# Antibody variants against a PBP domain-containing protein

The target is a PBP domain-containing protein from Gammaproteobacteria: MVIAGPAMASDDESTVVLVAHVDVETQRLTRDTTRALFAMRQRSWPDGMAVRVFVLDNNHPVHARFAKERLGVYPHQLQLAWDRMVFSGTGQAPMRAFTQPDMLERLATTPGALGYLEREYLDDRVQVIAIE

The starting antibody Fv, with heavy (H:) and light (L:) chains each numbered sequentially, is: VH: QVQLVQSGAEVKKPGASVKVSCKASGYTFTNYRMHWVRQAPGQGLEWMGRIVPMTGKTKYAPRLQDRVTMTRDTSTSTVYMELSSLRSEDTAVYYCARLHFWVSGSTDYWGQGTTVTVSS VL: DVVMTQSPLSLPVTLGQPASISCKSSQSLDASDGNTFLNWFQQRPGQSPRRLIYEVSNRSSGVPDRFSGSGSGTDFTLKISRVEAEDVGVYYCMQDLNNLPTFGQGTRLEIK

Predicted structure:
């Protein structure tokens, strides 16, 4: 469904936003906290609730856009950070989702989940988290 | 078709408790928050709290936190709101509602309301 | 708690004329990413409330285009371009900052 509207509203639908399961109390994160969560350096929401991080594949265009635009890193930098933690035994890599509909389903059904989606893939089973 | 059907009207004395039910149908119950909002006669809307049916996690309005308890039964797709130590100012219509504030195009669903009257 | 203050509290309007309702919050509702946590609800006589507007200016599904919202920061407005008989009711603004929603006290719209 493509709308040829008079405004630039369709650009808003392609915006990649931070998304969480509806049981998450946190509505806002700083960029630094967001980066720490996705790098798996921080394993809890700011209120102490355990976080379950999901990412798309490294080669997925939405993952690349999210990493660059929201986190200020390249996908391979995130992968290296995860690999270092796994090899040293100090942490785990995030869970994977294969498509944006799969990401939505995982976020909707996993308490404490954190991920990202283009706005057009959202439905009311999840909530958007603002980045300050 | 989404429906939220609430239990019937209640008359209570001060100091008693009331438990209002809200049965959901037409959607996957565990996937959405459920809110409770009340309205005293001639007054505005007051948000009381919400529950996440998947986990049972709750959040309550600070003014009511020590008197309100929300629970759910996933096998019957029903949420409950219990208000204790009732006072005359708790006389109101109590609504359950499936609300969402962030997503373009989504719609809200409200129960029919349950009148609770607190009188001596 | 974020306090929401509406004006006027009573609004008699002639059919076909415009109506405007003001809502002020005790603190800014804007986020740095452009999101603003302000909603408008309508409650017709004898009915449950329904959402009209979310995120300041976006109409919910099925809401006529004569309803419009505007504002930012702490000051918000709901407008009805041409009031119809079915618009009689009470209008509430509502904020949802930090998952602690609060409503304004309501504006009663009546046909005079």
């Amino acid at each position: 469904m493509v709308i040829a509207g008079p405004a630039m509203a369709s650009d808003d639908e392609s915006t990649v936003v931070l998304v969480a399961h509806v049981d998450v109390e946190t509505q806002r994160l700083t960029r630094d906290t967001t980066r720490a969560l996705f790098a798996m350096r921080q394993r809890s929401w700011p209120d102490g609730m355990a976080v379950r991080v999901f990412v798309l594949d490294n080669n997925h265009p939405v993952h690349a856009r999210f990493a660059k635009e929201r986190l200020g890193v390249y996908p391979h930098q995130l992968q290296l950070a995860w690999d270092r933690m796994v090899f040293s035994g100090t942490g785990q890599a995030p869970m994977r989702a294969f498509t944006q509909p799969d990401m939505l389903e995982r976020l909707a059904t996993t308490p404490g989940a954190l991920g990202y989606l283009e706005r057009e893939y959202l439905d009311d089973r999840v909530q958007v988290i603002a980045i300050e | 078709q989404v429906q939220l059907v609430q239990s019937g009207a209640e008359v209570k004395k001060p100091g008693a408790s009331v438990k209002v039910s809200c049965k959901a149908s037409g959607y996957t119950f565990t996937n959405y928050r459920m809110h409770w909002v009340r309205q005293a006669p001639g007054q505005g809307l007051e948000w009381m709290g919400r529950i996440v049916p998947m986990t049972g996690k709750t959040k309550y309005a600070p003014r009511l936190q020590d008197r309100v308890t929300m629970t759910r039964d996933t096998s019957t797709s029903t949420v409950y709101m219990e208000l204790s130590s009732l006072r005359s100012e708790d006389t109101a219509v109590y609504y359950c509602a499936r609300l969402h504030f962030w997503v373009s195009g989504s719609t809200d669903y409200w129960g029919q309301g349950t009148t609770v009257t607190v009188s001596s | 708690d974020v306090v929401m203050t509406q004006s006027p509290l009573s609004l008699p309007v002639t059919l076909g004329q415009p109506a405007s309702i003001s809502c002020k919050s005790s603190q800014s509702l804007d986020a740095s990413d452009g999101n603003t946590f302000l909603n408008w609800f309508q409650q017709r006589p004898g009915q449950s409330p329904r959402r009209l507007i979310y995120e300041v200016s976006n109409r919910s599904s099925g809401v006529p285009d004569r309803f419009s919202g505007s504002g930012s920061g702490t000051d918000f407005t709901l407008k009805i371009s041409r009031v119809e008989a079915e618009d009689v009711g009470v209008y509430y603004c509502m904020q949802d900052l930090n998952n602690l929603p609060t409503f304004g006290q309501g504006t009663r719209l009546e046909i005079k």

All structures and binding effects here are model predictions, and experiments might show something different.

1. Changing H:arginine 33 to tyrosine and H:lysine 57 to threonine is predicted to strongly disfavor complex formation. In the starting design, H:Arg33 in CDR-H1 lies against target Val22 and hydrogen-bonds to its backbone, while H:Lys57 in CDR-H2 touches target Asp23. Removing two positive charges beside an acidic loop may be costly, but the variant has no reliable modelled placement, and neither change can be blamed alone. The starting design stays.

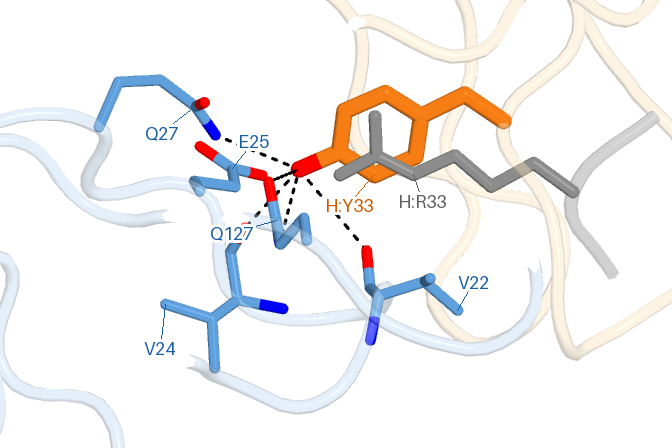
H:arginine 33 to tyrosine near target Val22, Glu25 and Gln127, with the old side chain gray, the new one orange and target residues blue. Here and below, any dashes link polar atoms that lie close in one sampled model; the description keeps to bonds found in a majority of the models.

2. For H:arginine 50 to serine with H:histidine 100 to tyrosine, the computed verdict is highly detrimental. H:Arg50 in CDR-H2 forms a salt bridge with target Glu25, and H:His100 in CDR-H3 rests against target Asp124. Serine is short and uncharged, so it cannot replace that bridge, and tyrosine may crowd its site. These are inferences, since the variant's binding position is uncertain. Neither change is kept.

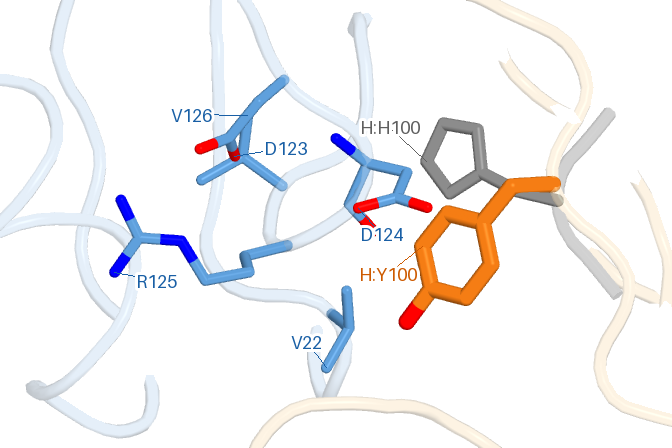
H:histidine 100 to tyrosine near target Asp124, Arg125 and Val126.

3. On this prediction, H:arginine 50 to lysine with L:aspartate 33 to tyrosine would make binding weaker. H:Lys50 keeps the positive charge but makes no lasting contact, so this bridge to target Glu25 disappears. In CDR-L1, L:Tyr33 trades aspartate's contact with target Ala130 for contacts with Arg70 and Ile131, including a hydrogen bond to Arg70. Nearby, L:Ser32 stops packing against target Glu132. The gains apparently fail to cover the losses, and the pair is dropped.

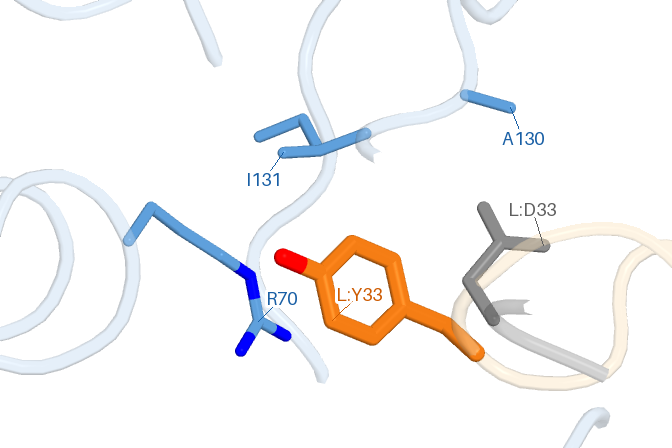
L:aspartate 33 to tyrosine near target Arg70, Ala130 and Ile131.

4. Changing H:tyrosine 32 to arginine and H:lysine 59 to tyrosine is expected to greatly disfavor complex formation. H:Tyr32 in CDR-H1 lies against target Asp124 and Arg125, and H:Lys59 in CDR-H2 supplies a second salt bridge to target Glu25. No dependable structure emerges, but tyrosine cannot supply that charge, and the new arginine might repel target Arg125. The start remains the best design so far.

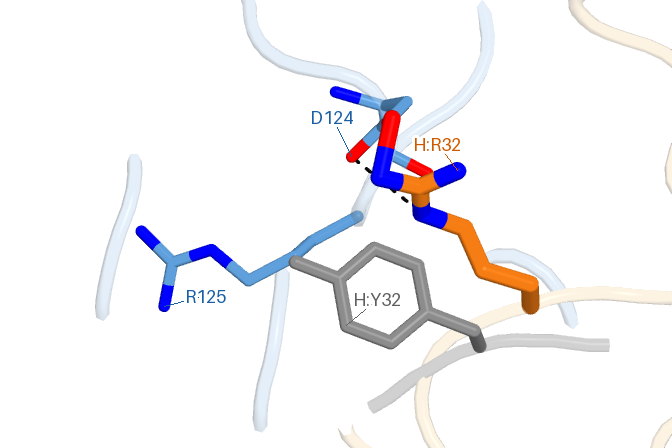
H:tyrosine 32 to arginine beside target Asp124 and Arg125.

5. The variant with H:tyrosine 32 to phenylalanine and H:arginine 50 to lysine is computed to be detrimental. Both changes are conservative: H:Phe32 still meets target Asp124 and Arg125, and this time H:Lys50 retains the bridge to target Glu25. Elsewhere, H:His100 loses target Asp124 while L:Leu97 gains target Arg28. These contacts do not clearly explain the decline, though arginine's broader hydrogen-bonding group may hold a carboxylate better than lysine does. Neither change carries forward.

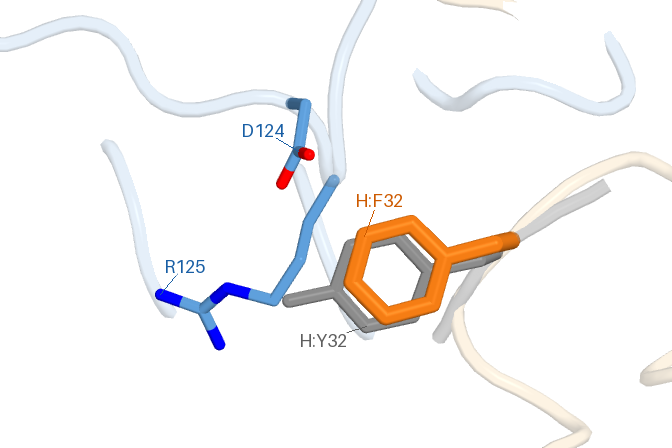
H:tyrosine 32 to phenylalanine beside target Asp124 and Arg125.

6. As modelled, H:tryptophan 102 to glutamine would make binding stronger. The CDR-H3 tryptophan simply leans on target Gln127. Glutamine keeps that contact, reaches target Val128 and hydrogen-bonds to its backbone, which suggests that a slender amide suits this strand better than a bulky ring. H:Ser106 also gains a hydrogen bond to target Asp124, while L:Phe37 and L:Leu97 pick up target Gln27 and Arg28, respectively. This becomes the best design so far.

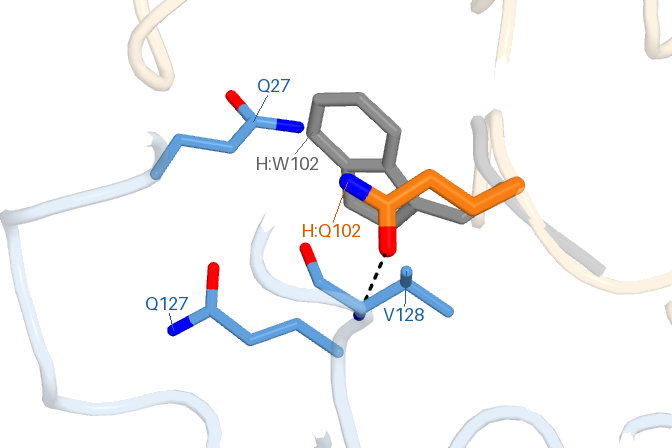
H:tryptophan 102 to glutamine near target Gln27, Gln127 and Val128.

7. Changing H:threonine 55 to histidine and L:alanine 31 to tryptophan is predicted to sharply disfavor complex formation. H:Thr55 in CDR-H2 sits against target Pro111, and L:Ala31 in CDR-L1 only grazes target Ala130. Either new ring could be too large for its space, but the variant cannot be placed reliably enough to tell. Both changes are set aside.

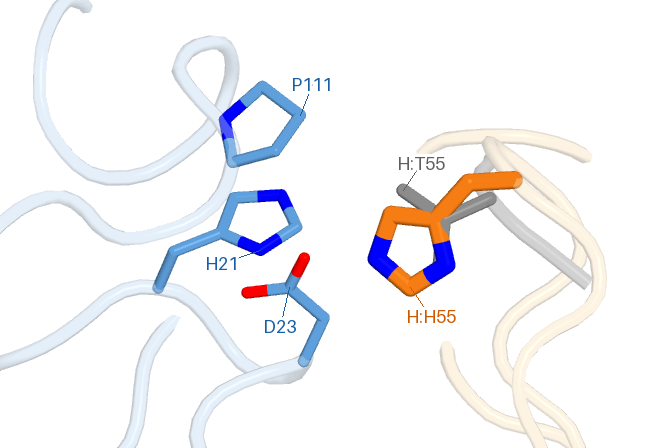
H:threonine 55 to histidine, overlaid on the earlier design's pose, near target His21, Asp23 and Pro111.

8. For H:asparagine 31 to tyrosine with H:arginine 33 to tryptophan, the predicted verdict is inconsequential. In CDR-H1, H:Tyr31 keeps the contact with target Arg125 and adds Thr109. H:Trp33 preserves the packing and backbone hydrogen bond at target Val22, but only touches Gln127, to which arginine now hydrogen-bonds. Contacts elsewhere with target Glu25, Gln27 and Arg28 fall away. Tryptophan's ring NH can donate a hydrogen bond, so serving the Val22 backbone may matter more here than charge. The step 6 design stays.

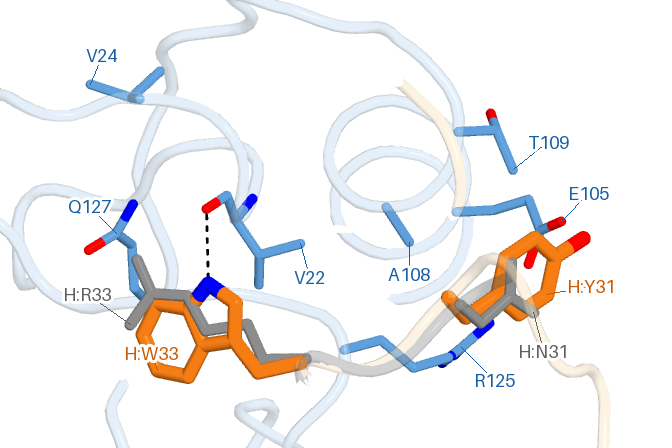
H:arginine 33 to tryptophan and H:asparagine 31 to tyrosine near target Val22, Thr109, Arg125 and Gln127.

9. On this prediction, L:alanine 31 to leucine with L:asparagine 35 to leucine would strengthen binding. L:Leu31 reaches target Arg28 and Ala130, while L:Leu35 exchanges a hydrogen bond to target Arg119 for packing against Val128 and Ala130. CDR-H3 gains contacts too, and L:Asn98 bonds to target Arg28, although L:Asn99 loses its backbone bond to target Gln27. Covering a nonpolar patch with CDR-L1 plausibly explains the benefit. Both leucines carry forward.

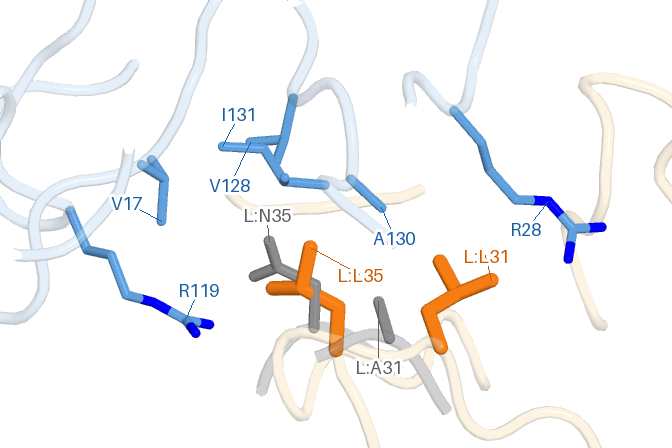
L:asparagine 35 to leucine and L:alanine 31 to leucine near target Arg28, Arg119, Val128 and Ala130.

10. Changing L:serine 32 to glycine and L:phenylalanine 37 to valine is predicted to favor complex formation. L:Ser32 hydrogen-bonds to the backbone of target Ile131 and Glu132, whereas glycine just brushes Ala130. L:Phe37 lies against target Gln27 and Val128, whereas valine scarcely reaches Gln27. L:Leu31 gains target Gln27, but some heavy-chain contacts vanish, so the contacts do not explain the improvement. Smaller residues may let CDR-L1 settle differently. Both changes join the best design so far.

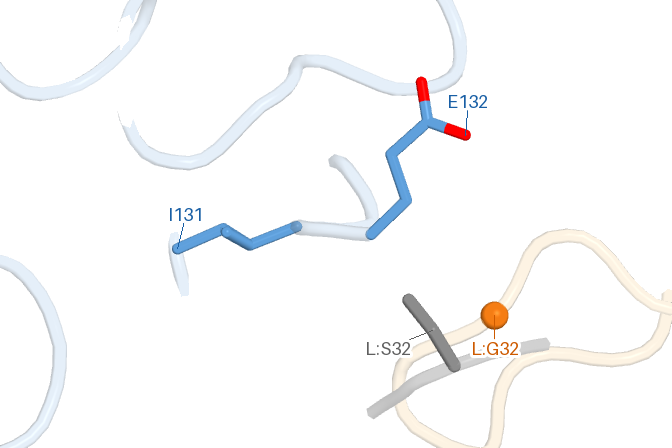
L:serine 32 to glycine beside target Ile131 and Glu132.

11. For H:serine 106 to glycine with L:leucine 31 to alanine, the computed effect is inconsequential. Glycine loses the CDR-H3 backbone hydrogen bond to target Asp124, and L:Ala31 touches target Arg28 where leucine touches Gln27. Added packing by H:Thr55 and H:Gln102 may compensate. That alanine can return hints that L:Leu35 matters more in step 9, although no variant isolates it. H:Ser106 and L:Leu31 are retained.

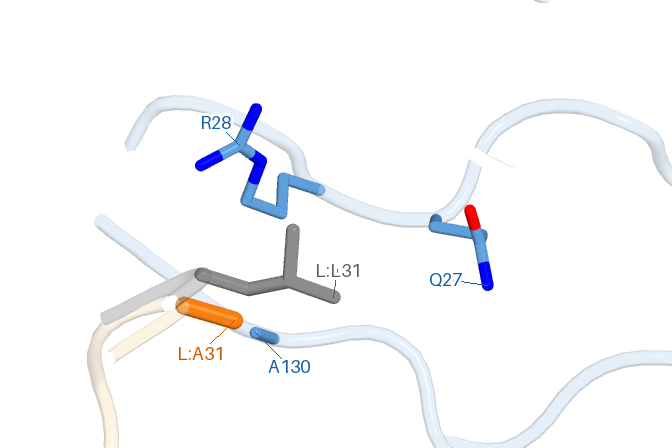
L:leucine 31 to alanine near target Gln27, Arg28 and Ala130.

12. As modelled, H:histidine 100 to asparagine would leave binding about the same. Both side chains touch target Asp124 and hydrogen-bond to the Val126 backbone. Asparagine gives up target Gln127 but adds a bond to the Asp124 backbone, and H:Arg98 forms a salt bridge with that same aspartate. A compact polar group seems able to do the ring's job. Histidine stays.

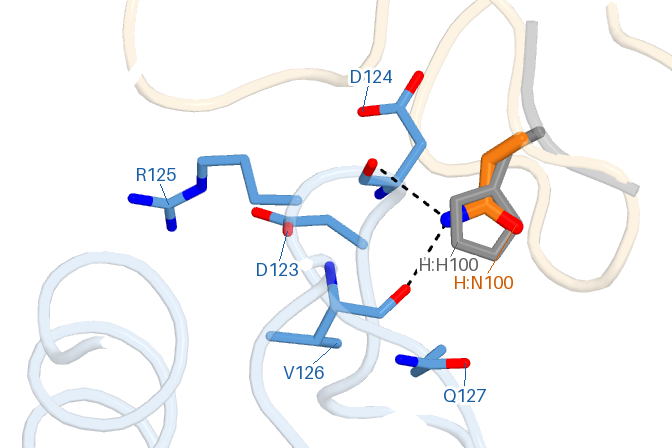
H:histidine 100 to asparagine near target Asp124, Val126 and Gln127.

13. Changing L:aspartate 33 to tryptophan is expected to disfavor complex formation. In the best design so far, this aspartate does more than at the start: it forms a salt bridge with target Arg70, touches Ala130 and Ile131, and bonds to the Ile131 backbone. Tryptophan keeps the Ile131 interactions and lies against Arg70, but loses the bridge and Ala130. This single change suggests that a small acidic group is worth more here than a large surface. It is dropped.

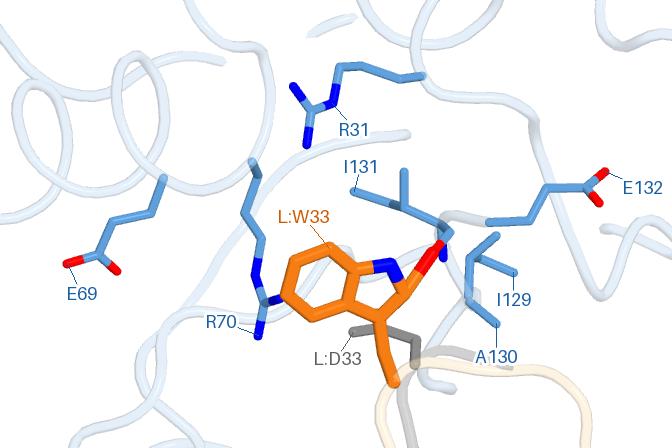
L:aspartate 33 to tryptophan near target Arg70, Ala130 and Ile131.

14. For H:glycine 105 to proline, the predicted verdict is neutral. This CDR-H3 glycine only skims target Asp124, and proline makes no persistent contact. Its neighbors adjust: H:His100 and H:Ser104 gain hydrogen bonds to target Asp124, H:Gln102 gains packing with target Val128, and H:His100 leaves target Gln127. The loop apparently tolerates a stiffer residue without profiting from it, and glycine remains.

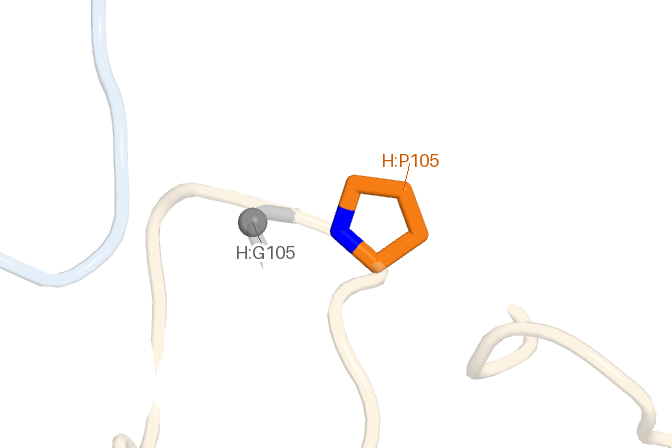
H:glycine 105 to proline, with the old binder overlaid on the new pose and no target residue close enough to draw.

15. On this prediction, L:aspartate 96 to asparagine would make little difference to binding. This CDR-L3 residue hydrogen-bonds to target Gln27 through its own backbone in both versions, which probably explains why the charge is dispensable. New contacts from H:Arg98 and H:Val103 to target Asp124, and from L:Asn99 to target Gln27, bring no clear benefit. The change is not kept.

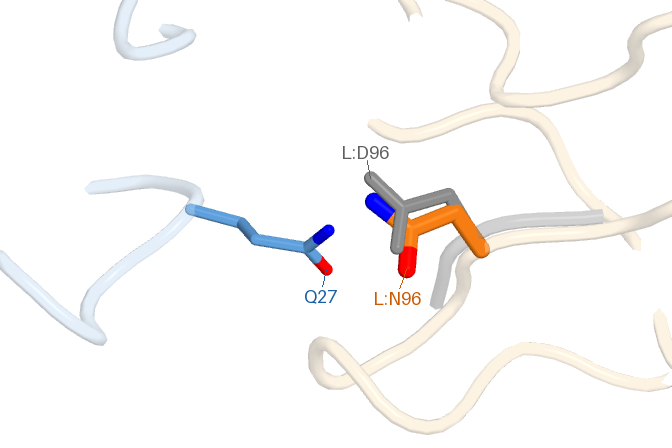
L:aspartate 96 to asparagine beside target Gln27.

16. Changing H:histidine 100 to leucine and L:aspartate 33 to isoleucine is predicted to disfavor complex formation. H:Leu100 still touches target Asp124 but loses Gln127 and the bond to the Val126 backbone. L:Ile33 merely rests against target Arg70, without the salt bridge or the Ala130 and Ile131 interactions. Losing polar partners at both sites probably outweighs new heavy-chain contacts with target Asp23 and Asp124, though each change's share is unknown. Neither is kept.

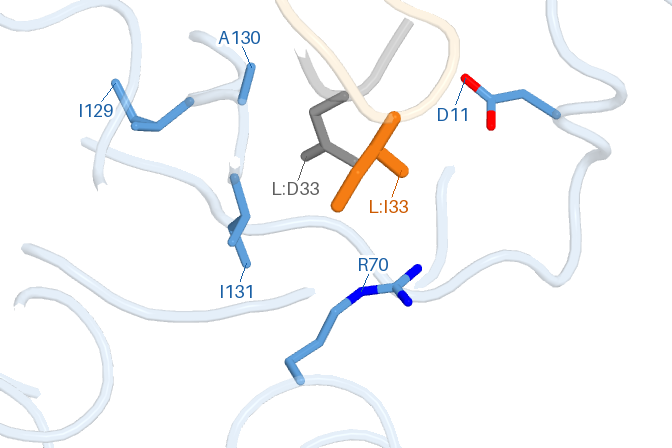
L:aspartate 33 to isoleucine near target Arg70, Ala130 and Ile131.

The best design overall comes from step 10 and is predicted to be far better than the start. It carries H:Gln102, L:Leu31, L:Gly32, L:Leu35 and L:Val37.

Its sequence is: VH: QVQLVQSGAEVKKPGASVKVSCKASGYTFTNYRMHWVRQAPGQGLEWMGRIVPMTGKTKYAPRLQDRVTMTRDTSTSTVYMELSSLRSEDTAVYYCARLHFQVSGSTDYWGQGTTVTVSS VL: DVVMTQSPLSLPVTLGQPASISCKSSQSLDLGDGLTVLNWFQQRPGQSPRRLIYEVSNRSSGVPDRFSGSGSGTDFTLKISRVEAEDVGVYYCMQDLNNLPTFGQGTRLEIK

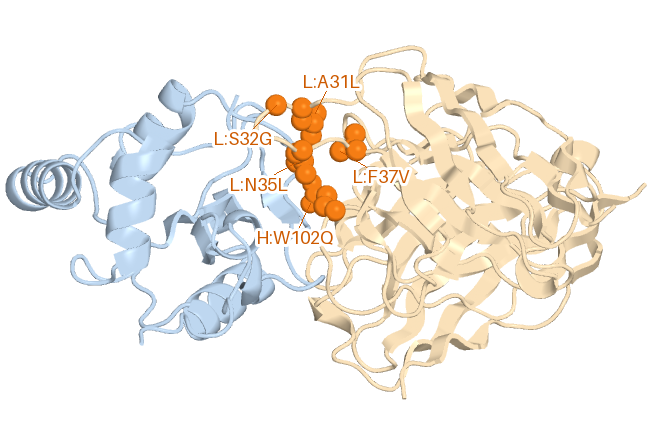
The final complex, with the target pale blue, the binder pale orange and side chains that differ from the start as orange spheres.

The predictions favor a binder that matches the target's charges. H:Arg50 and H:Lys59 pair with target Glu25, and L:Asp33 pairs with target Arg70. Every variant that replaces one of these fares worse, even with lysine for H:Arg50, although only L:Asp33 is changed alone.

They also favor side chains that hydrogen-bond to the target's backbone: H:Arg33 or H:Trp33 for Val22, H:His100 or H:Asn100 for Val126, and H:Gln102 for Val128. In CDR-L1, the preferred combination places nonpolar L:Leu35 over target Val128 and Ala130, alongside the smaller L:Gly32 and L:Val37. CDR-L3 holds target Gln27 through its backbone, and L:Asp96, like H:Gly105, tolerates the one substitution tried.

The predictions argue against removing the positive charges around target Glu25, putting bulky or nonpolar residues in place of L:Asp33, or returning H:Gln102 to tryptophan. Paired changes also suggest caution with tyrosine or leucine in place of H:His100, and with rings in place of H:Thr55 or L:Leu31.